User: The target is a single-stranded DNA-binding protein from Kickxellaceae.

Target sequence: MGNVGNDPEEVTFNSGKKIVTFPLATSRRYKDPEGNIVEQTYWHKIRIGGQIADSALNIVKKGCLVQVEGSIRYDNFTNKDGIDVHRTSIVADKYQIHAFAKRKENNSEEQAGAAEE

Starting minibinder: DSYLARLRIYFFPTRDEDGNEIYVLIIEIEDKDGNFYLFTIYFDKDGKPFLAVTFSRDKDGNASVKEYDLQ

In silico complex, binder last:
């Protein structure tokens, strides 16, 4: 579960198949042995295909608090410049929204702002 | 039972984006047809509700979300 870093992007292949992708920030907070609060933020690449891709493209927004369920995918290759590339993504089978992005209140003409982690 | 497959309820303290103490109530409902309903309700440190978010997903992958400002 984490906050969406950018609005989702759609990738359409020549076959007409679509995937939806967005970055997701997750955080951990803990006390170290000395009692200090430590916060760690991790970025994940989310990939959504199939039936839920179109709904995710429409309703997932930057800053939303989103939970995903799926599989971790590892892609390791050497690019044309001879550089080893290591990619990690999450192929999501399910998602759910717990909050929208926080918004500045402006006479309540919009949906209410959401609390964020 | 014959119409409710799963109910989960979570209630816990957390912090908002500005670091203020808040509380979160999460209610997850899945029915026997595979439809999923999510209610997320946010409370301030004094226990006053200020935001509710409803999310639903049907068995075919159609989803919707709505926010309610409770203040």
């Amino acid at each position: 579960m984490g906050n969406v870093g950018n609005d989702p992007e759609e990738v359409t292949f020549n076959s007409g198949k679509k995937i939806v992708t967005f970055p997701l920030a997750t955080s951990r907070r803990y006390k170290d042995p000395e009692g200090n609060i430590v916060e760690q933020t991790y970025w994940h690449k989310i990939r959504i295909g199939g039936q839920i891709a179109d709904s995710a493209l429409n309703i997932v927004k930057k800053g939303c608090l989103v939970q995903v369920e799926g599989s971790i995918r590892y892609d390791n290759f050497t690019n044309k410049d001879g550089i080893d590339v290591h990619r990690t993504s999450i192929v999501a089978d399910k998602y759910q929204i717990h909050a929208f992005a926080k918004r500045k209140e402006n006479n309540s003409e919009e949906q209410a702002g959401a609390a964020e982690e | 039972d014959s119409y409710l497959a799963r109910l989960r309820i979570y209630f816990f303290p957390t912090r908002d984006e500005d670091g203020n103490e808040i509380y979160v109530l999460i209610i997850e409902i899945e029915d026997k047809d595979g439809n999923f309903y999510l209610f997320t309700i946010y409370f301030d440190k004094d226990g006053k509700p200020f935001l509710a978010v409803t999310f639903s997903r049907d068995k075919d992958g159609n989803a919707s979300v709505k926010e309610y400002d409770l203040q």

Advisor: All structures and outcomes here are model predictions, so experiments could show different effects on binding.

User: Round 1 is E67M. The binder's E67, on strand 5, lies against the target's F100 and hydrogen-bonds to its backbone. What happens?

Advisor: The variant is far inferior to the start by the score, and has no reliable pose. Methionine is hydrophobic but probably cannot replace that hydrogen bond.

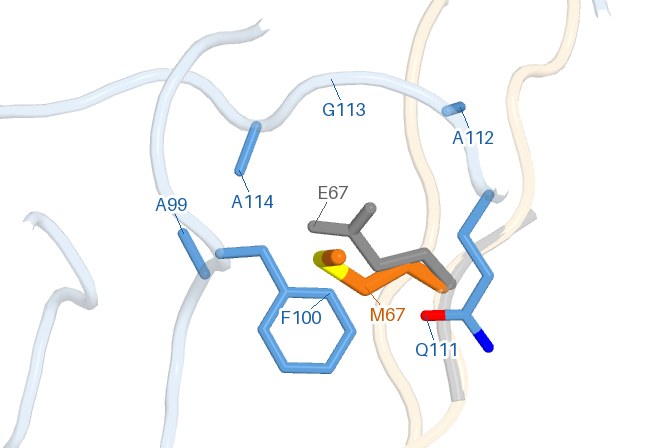
E67M overlaid on the earlier pose near target A99 and F100, with the old side chain gray, the new one orange and target residues blue. Dashes in these pictures mark polar contacts in a single prediction; the description keeps to bonds found in a majority of the models.

User: Round 2 tries E67W at the same spot beside target F100.

Advisor: It too is far inferior by the score, with no dependable placement. An aromatic ring apparently makes a poor substitute for the flexible, polar glutamate.

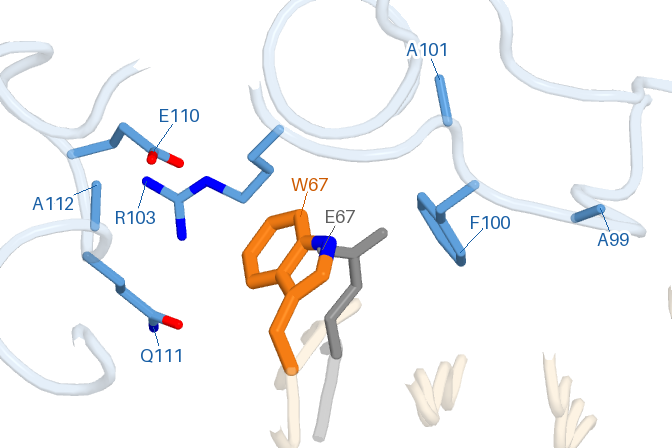
E67W with target A99, F100 and R103.

User: Round 3 is D60N, in a loop whose backbone hydrogen-bonds to target Q51.

Advisor: It is level by the score, so the start remains the running best. The pose moves, N60 only grazes Q51, and binder V53 leaves target A99. The aspartate's charge seems to matter little.

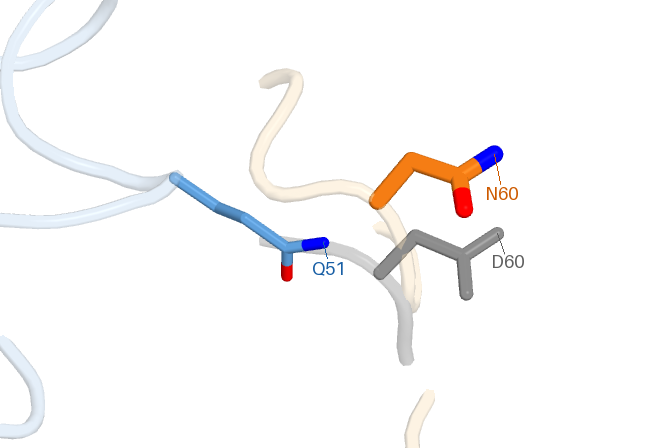
D60N with target Q51.

User: What about F55M in round 4? F55, on strand 4, rests against target I59, Y95, Q96 and I97.

Advisor: By the score it is greatly inferior, and no trustworthy pose emerges. The broad, rigid ring likely covers this patch in a way that a thin, flexible chain cannot.

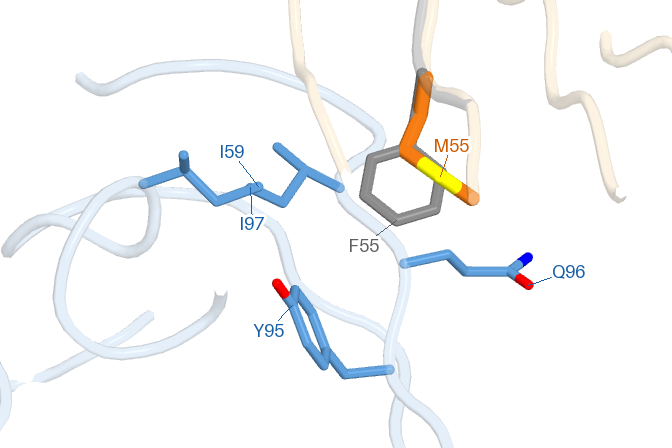
F55M overlaid on the earlier pose beside target I59, Y95, Q96 and I97.

User: Round 5 is V65A. This strand 5 valine contacts target I59, I97 and F100.

Advisor: It is superior by the score and becomes the running best. A65 keeps I97 and F100 but gives up I59. The pose shifts, bringing binder R57 against the similarly charged target K94 and parting binder V53 from target A99. A smaller nonpolar side chain may let the strand settle more comfortably.

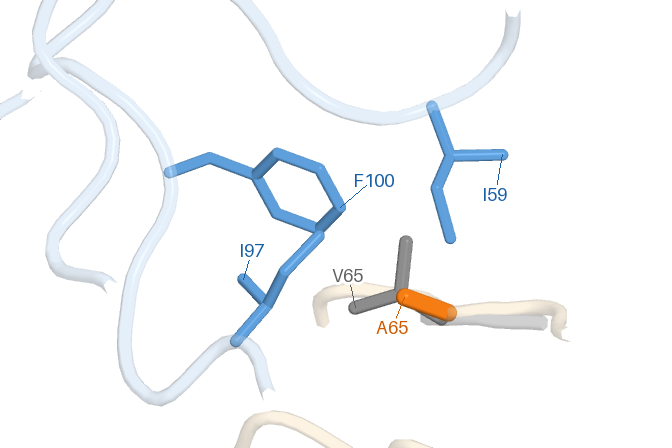
V65A with target I59, I97 and F100.

User: Round 6 adds A63L. Also on strand 5, A63 just brushes target S55, I59 and Y95.

Advisor: The result is far inferior by the score, with its placement uncertain. There is probably too little room for leucine here.

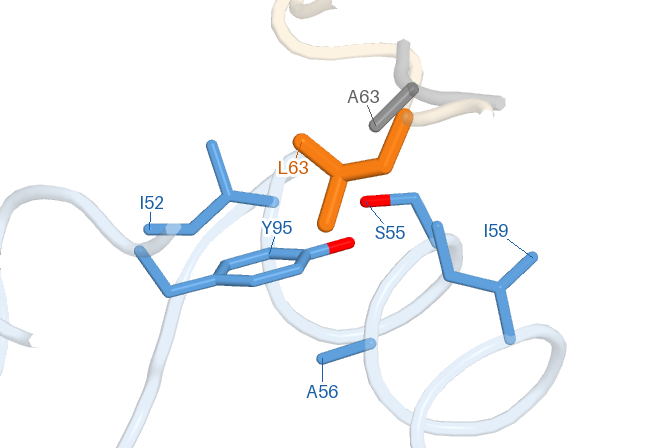
A63L overlaid on the earlier pose beside target S55, I59 and Y95.

User: Round 7 is Y42L. On strand 3, Y42 hydrogen-bonds to the backbone of target H98 and leans on A99.

Advisor: Leucine is much inferior by the score and yields no convincing complex. It lacks both the reach and the hydroxyl that the bond presumably requires.

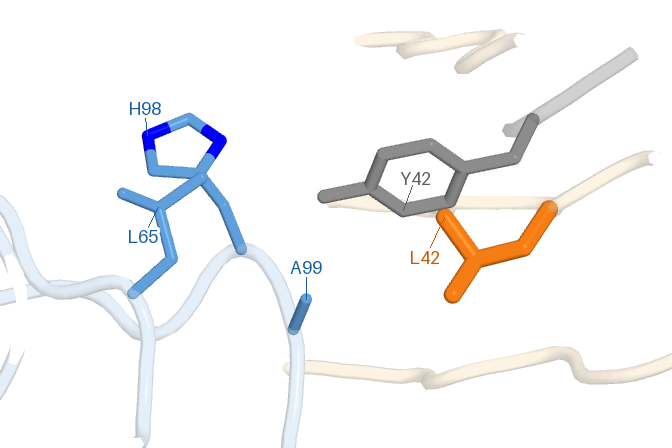
Y42L with target L65, H98 and A99.

User: How does A65S fare in round 8? The alanine sits against target I97 and F100.

Advisor: It is far inferior by the score, without a reliable pose. Serine is nearly as small, so the likely problem is a hydroxyl placed against hydrophobic neighbors.

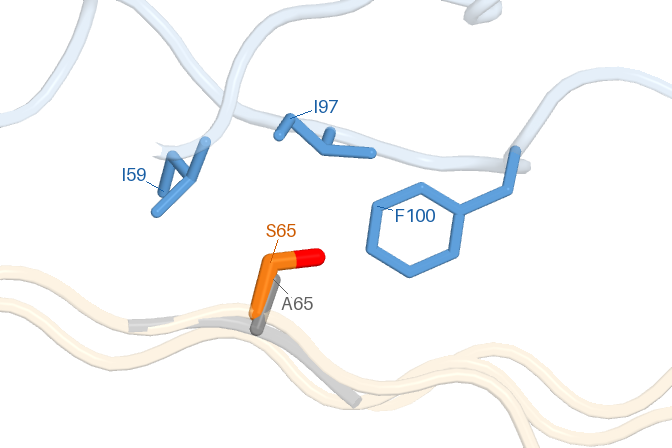
A65S overlaid on the earlier pose beside target I59, I97 and F100.

User: Round 9 combines I26M/T40H. I26 on strand 2 and T40 on strand 3 both touch target H98, and T40 hydrogen-bonds to it.

Advisor: The pair is greatly inferior by the score, and the model cannot place it with confidence. The fit around H98 may be disturbed, but this round cannot separate the two substitutions.

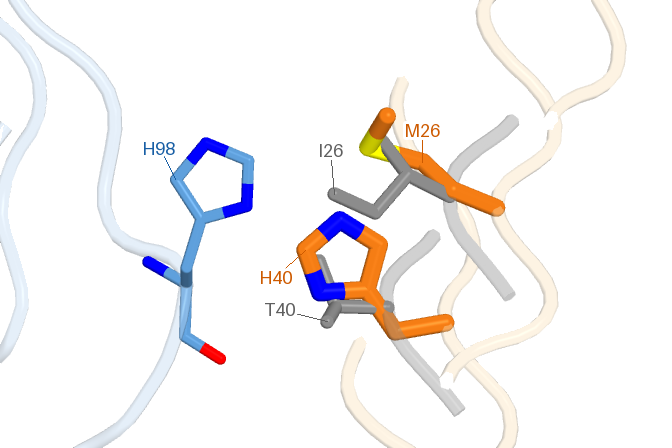
I26M/T40H overlaid on the earlier pose beside target H98.

User: Round 10 is T40L/E67I. T40 has its bond to target H98, while E67 now simply rests on target F100.

Advisor: By the score this is far inferior, with no credible pose. Both substitutions trade a polar group for a branched hydrocarbon, and either could be responsible.

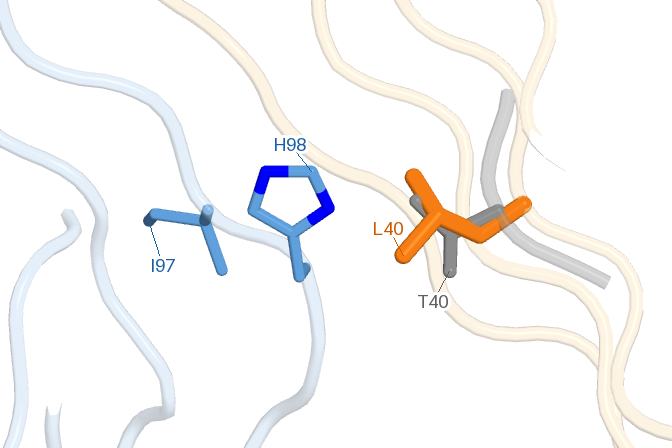
T40L overlaid on the earlier pose beside target I97 and H98.

User: Round 11 tries Y42V, replacing the tyrosine that contacts target H98 and A99.

Advisor: Valine is also much inferior by the score and leaves the pose unresolved. Like leucine, it cannot supply the hydrogen bond, which suggests that the ring, the hydroxyl or both are needed.

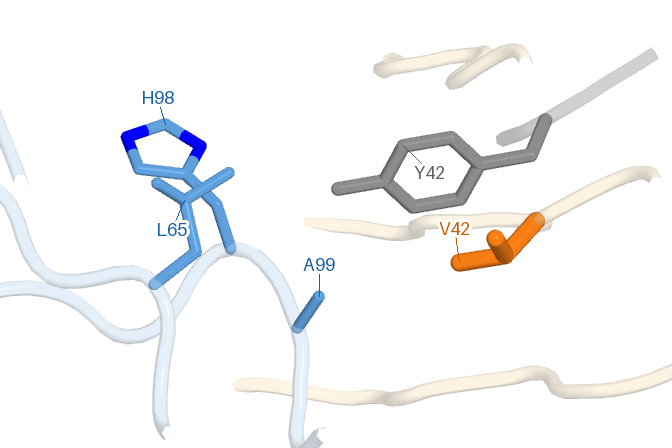
Y42V with target L65, H98 and A99.

User: Round 12 is T40H alone, changing the threonine bonded to target H98.

Advisor: It is far inferior by the score, again with no dependable pose, so this substitution is enough to explain round 9. Histidine can hydrogen-bond, but its size and geometry probably do not suit the site.

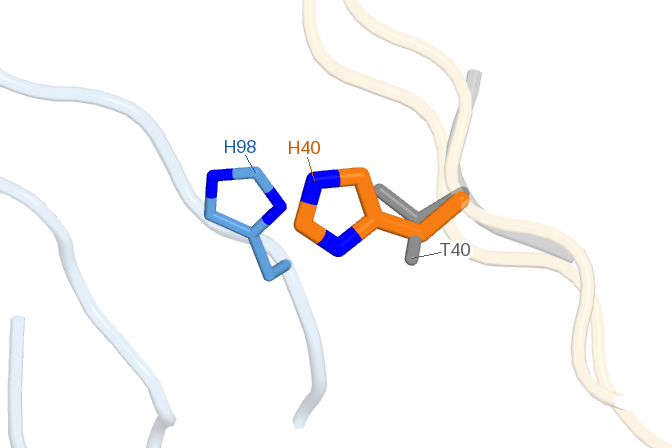
T40H overlaid on the earlier pose beside target H98.

User: Round 13 is E17Y/A65V. The loop residue E17 touches target K102, and A65 touches target I97 and F100.

Advisor: The combination is inferior by the score. Y17 still meets K102, V65 regains I59, binder E67 forms a salt bridge with target R103, and binder R57 no longer has its charge near target K94. Those favorable-looking contacts do not explain the drop. Restoring valine may undo the gain of round 5, though E17Y could contribute.

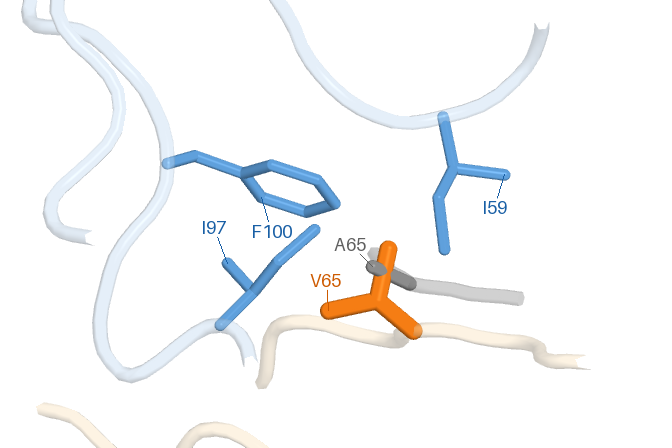
A65V with target I59, I97 and F100.

User: Round 14 is A63G, at the alanine that lightly touches target S55, I59 and Y95.

Advisor: Glycine is inferior by the score, leaving the V65A design as the running best. G63 makes a backbone hydrogen bond to S55, but binder F55 loses target I59. Glycine may loosen the strand, whereas leucine seems to crowd it.

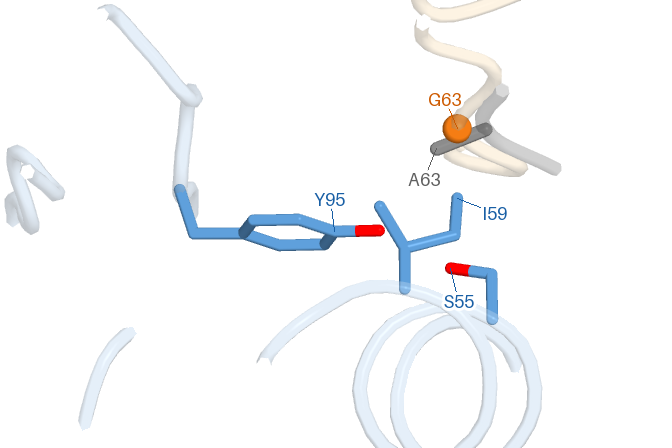
A63G with target S55, I59 and Y95.

User: Round 15 is L38S/E67Q. L38, on strand 3, lies against target Q96 and H98, and E67 against target F100.

Advisor: This pair is superior by the score and is carried forward. S38 hydrogen-bonds to Q96. Q67 stays on F100, hydrogen-bonds to its backbone, and pairs backbone to backbone with target A115.

In the shifted pose, binder E30 forms a salt bridge with target K94, and binder R6 replaces R57 as the like charge near that lysine. Binder E17 leaves target K102, and binder F55 leaves target I59. Better polar pairing plausibly helps, but neither substitution can be credited alone.

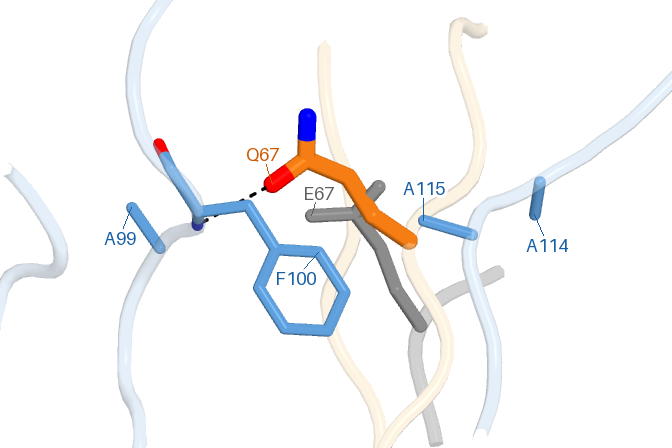
E67Q with target A99, F100, A114 and A115.

User: Round 16 is R57M. On strand 4, R57 contacts target I52 and K94 and hydrogen-bonds to the backbone of Y95.

Advisor: Methionine is superior by the score, giving a new running best. M57 nestles against I52 and Y95, and as the pose adjusts, binder A65 gains a backbone bond with target E110. A neutral, hydrophobic chain likely suits this patch better than a positive charge beside a lysine, even without the hydrogen bond.

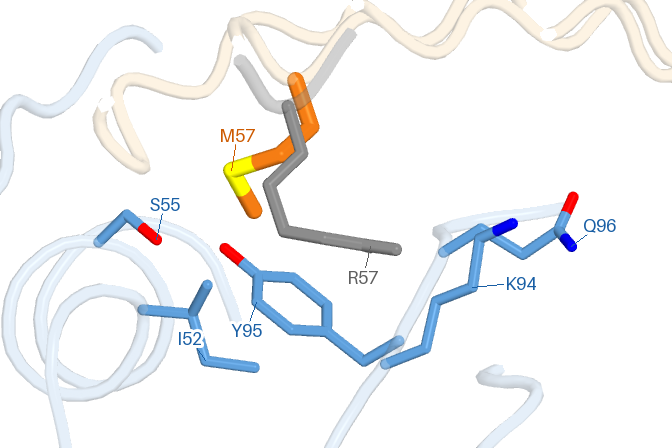
R57M with target I52, K94 and Y95.

User: Round 17 is K66R. This strand 5 lysine rests on target E109.

Advisor: The two are about equal by the score, so K66 stays. The pose moves, R66 only skims target F100, E116 and E117, and binder A65 loses its bond to target E110. These contacts with the target's tail may count for little.

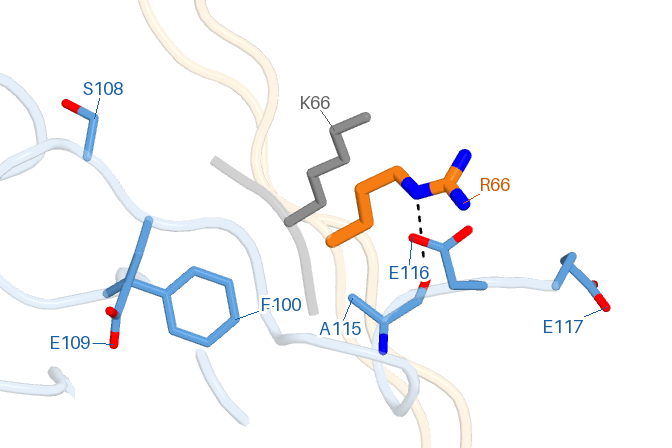
K66R with target F100, E109, E116 and E117.

User: Which design is best overall, and what does this target want?

Advisor: The round 16 design, carrying L38S/R57M/V65A/E67Q, is far superior to the start by the score and has a confidently predicted interface.

Final sequence: DSYLARLRIYFFPTRDEDGNEIYVLIIEIEDKDGNFYSFTIYFDKDGKPFLAVTFSMDKDGNASAKQYDLQ

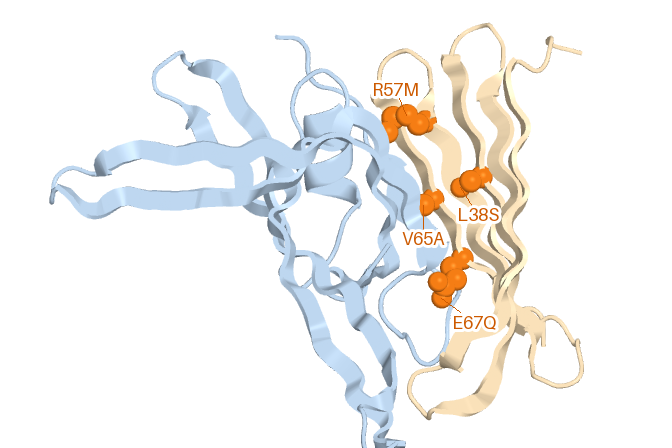
The final complex, with the target pale blue, the binder pale orange and side chains changed from the start as orange spheres.

The predictions favor a binder sheet that covers the target from K94 to F100. Its key residues are an aromatic F55 over target Y95, Q96 and I97, and T40 and Y42 hydrogen-bonding to target H98. Binder positions 63 and 65 do best with small, nonpolar alanine, and position 57 with hydrophobic methionine against target I52 and Y95. Polar S38 facing target Q96 and Q67 at target F100 are favored as a pair. Binder strand 5 also pairs with the target's tail, but those contacts vary between poses and deserve less trust.

The predictions argue against aliphatic replacements for F55 or Y42, histidine at 40, leucine or glycine at 63, serine or valine at 65, and large hydrophobic side chains at 67.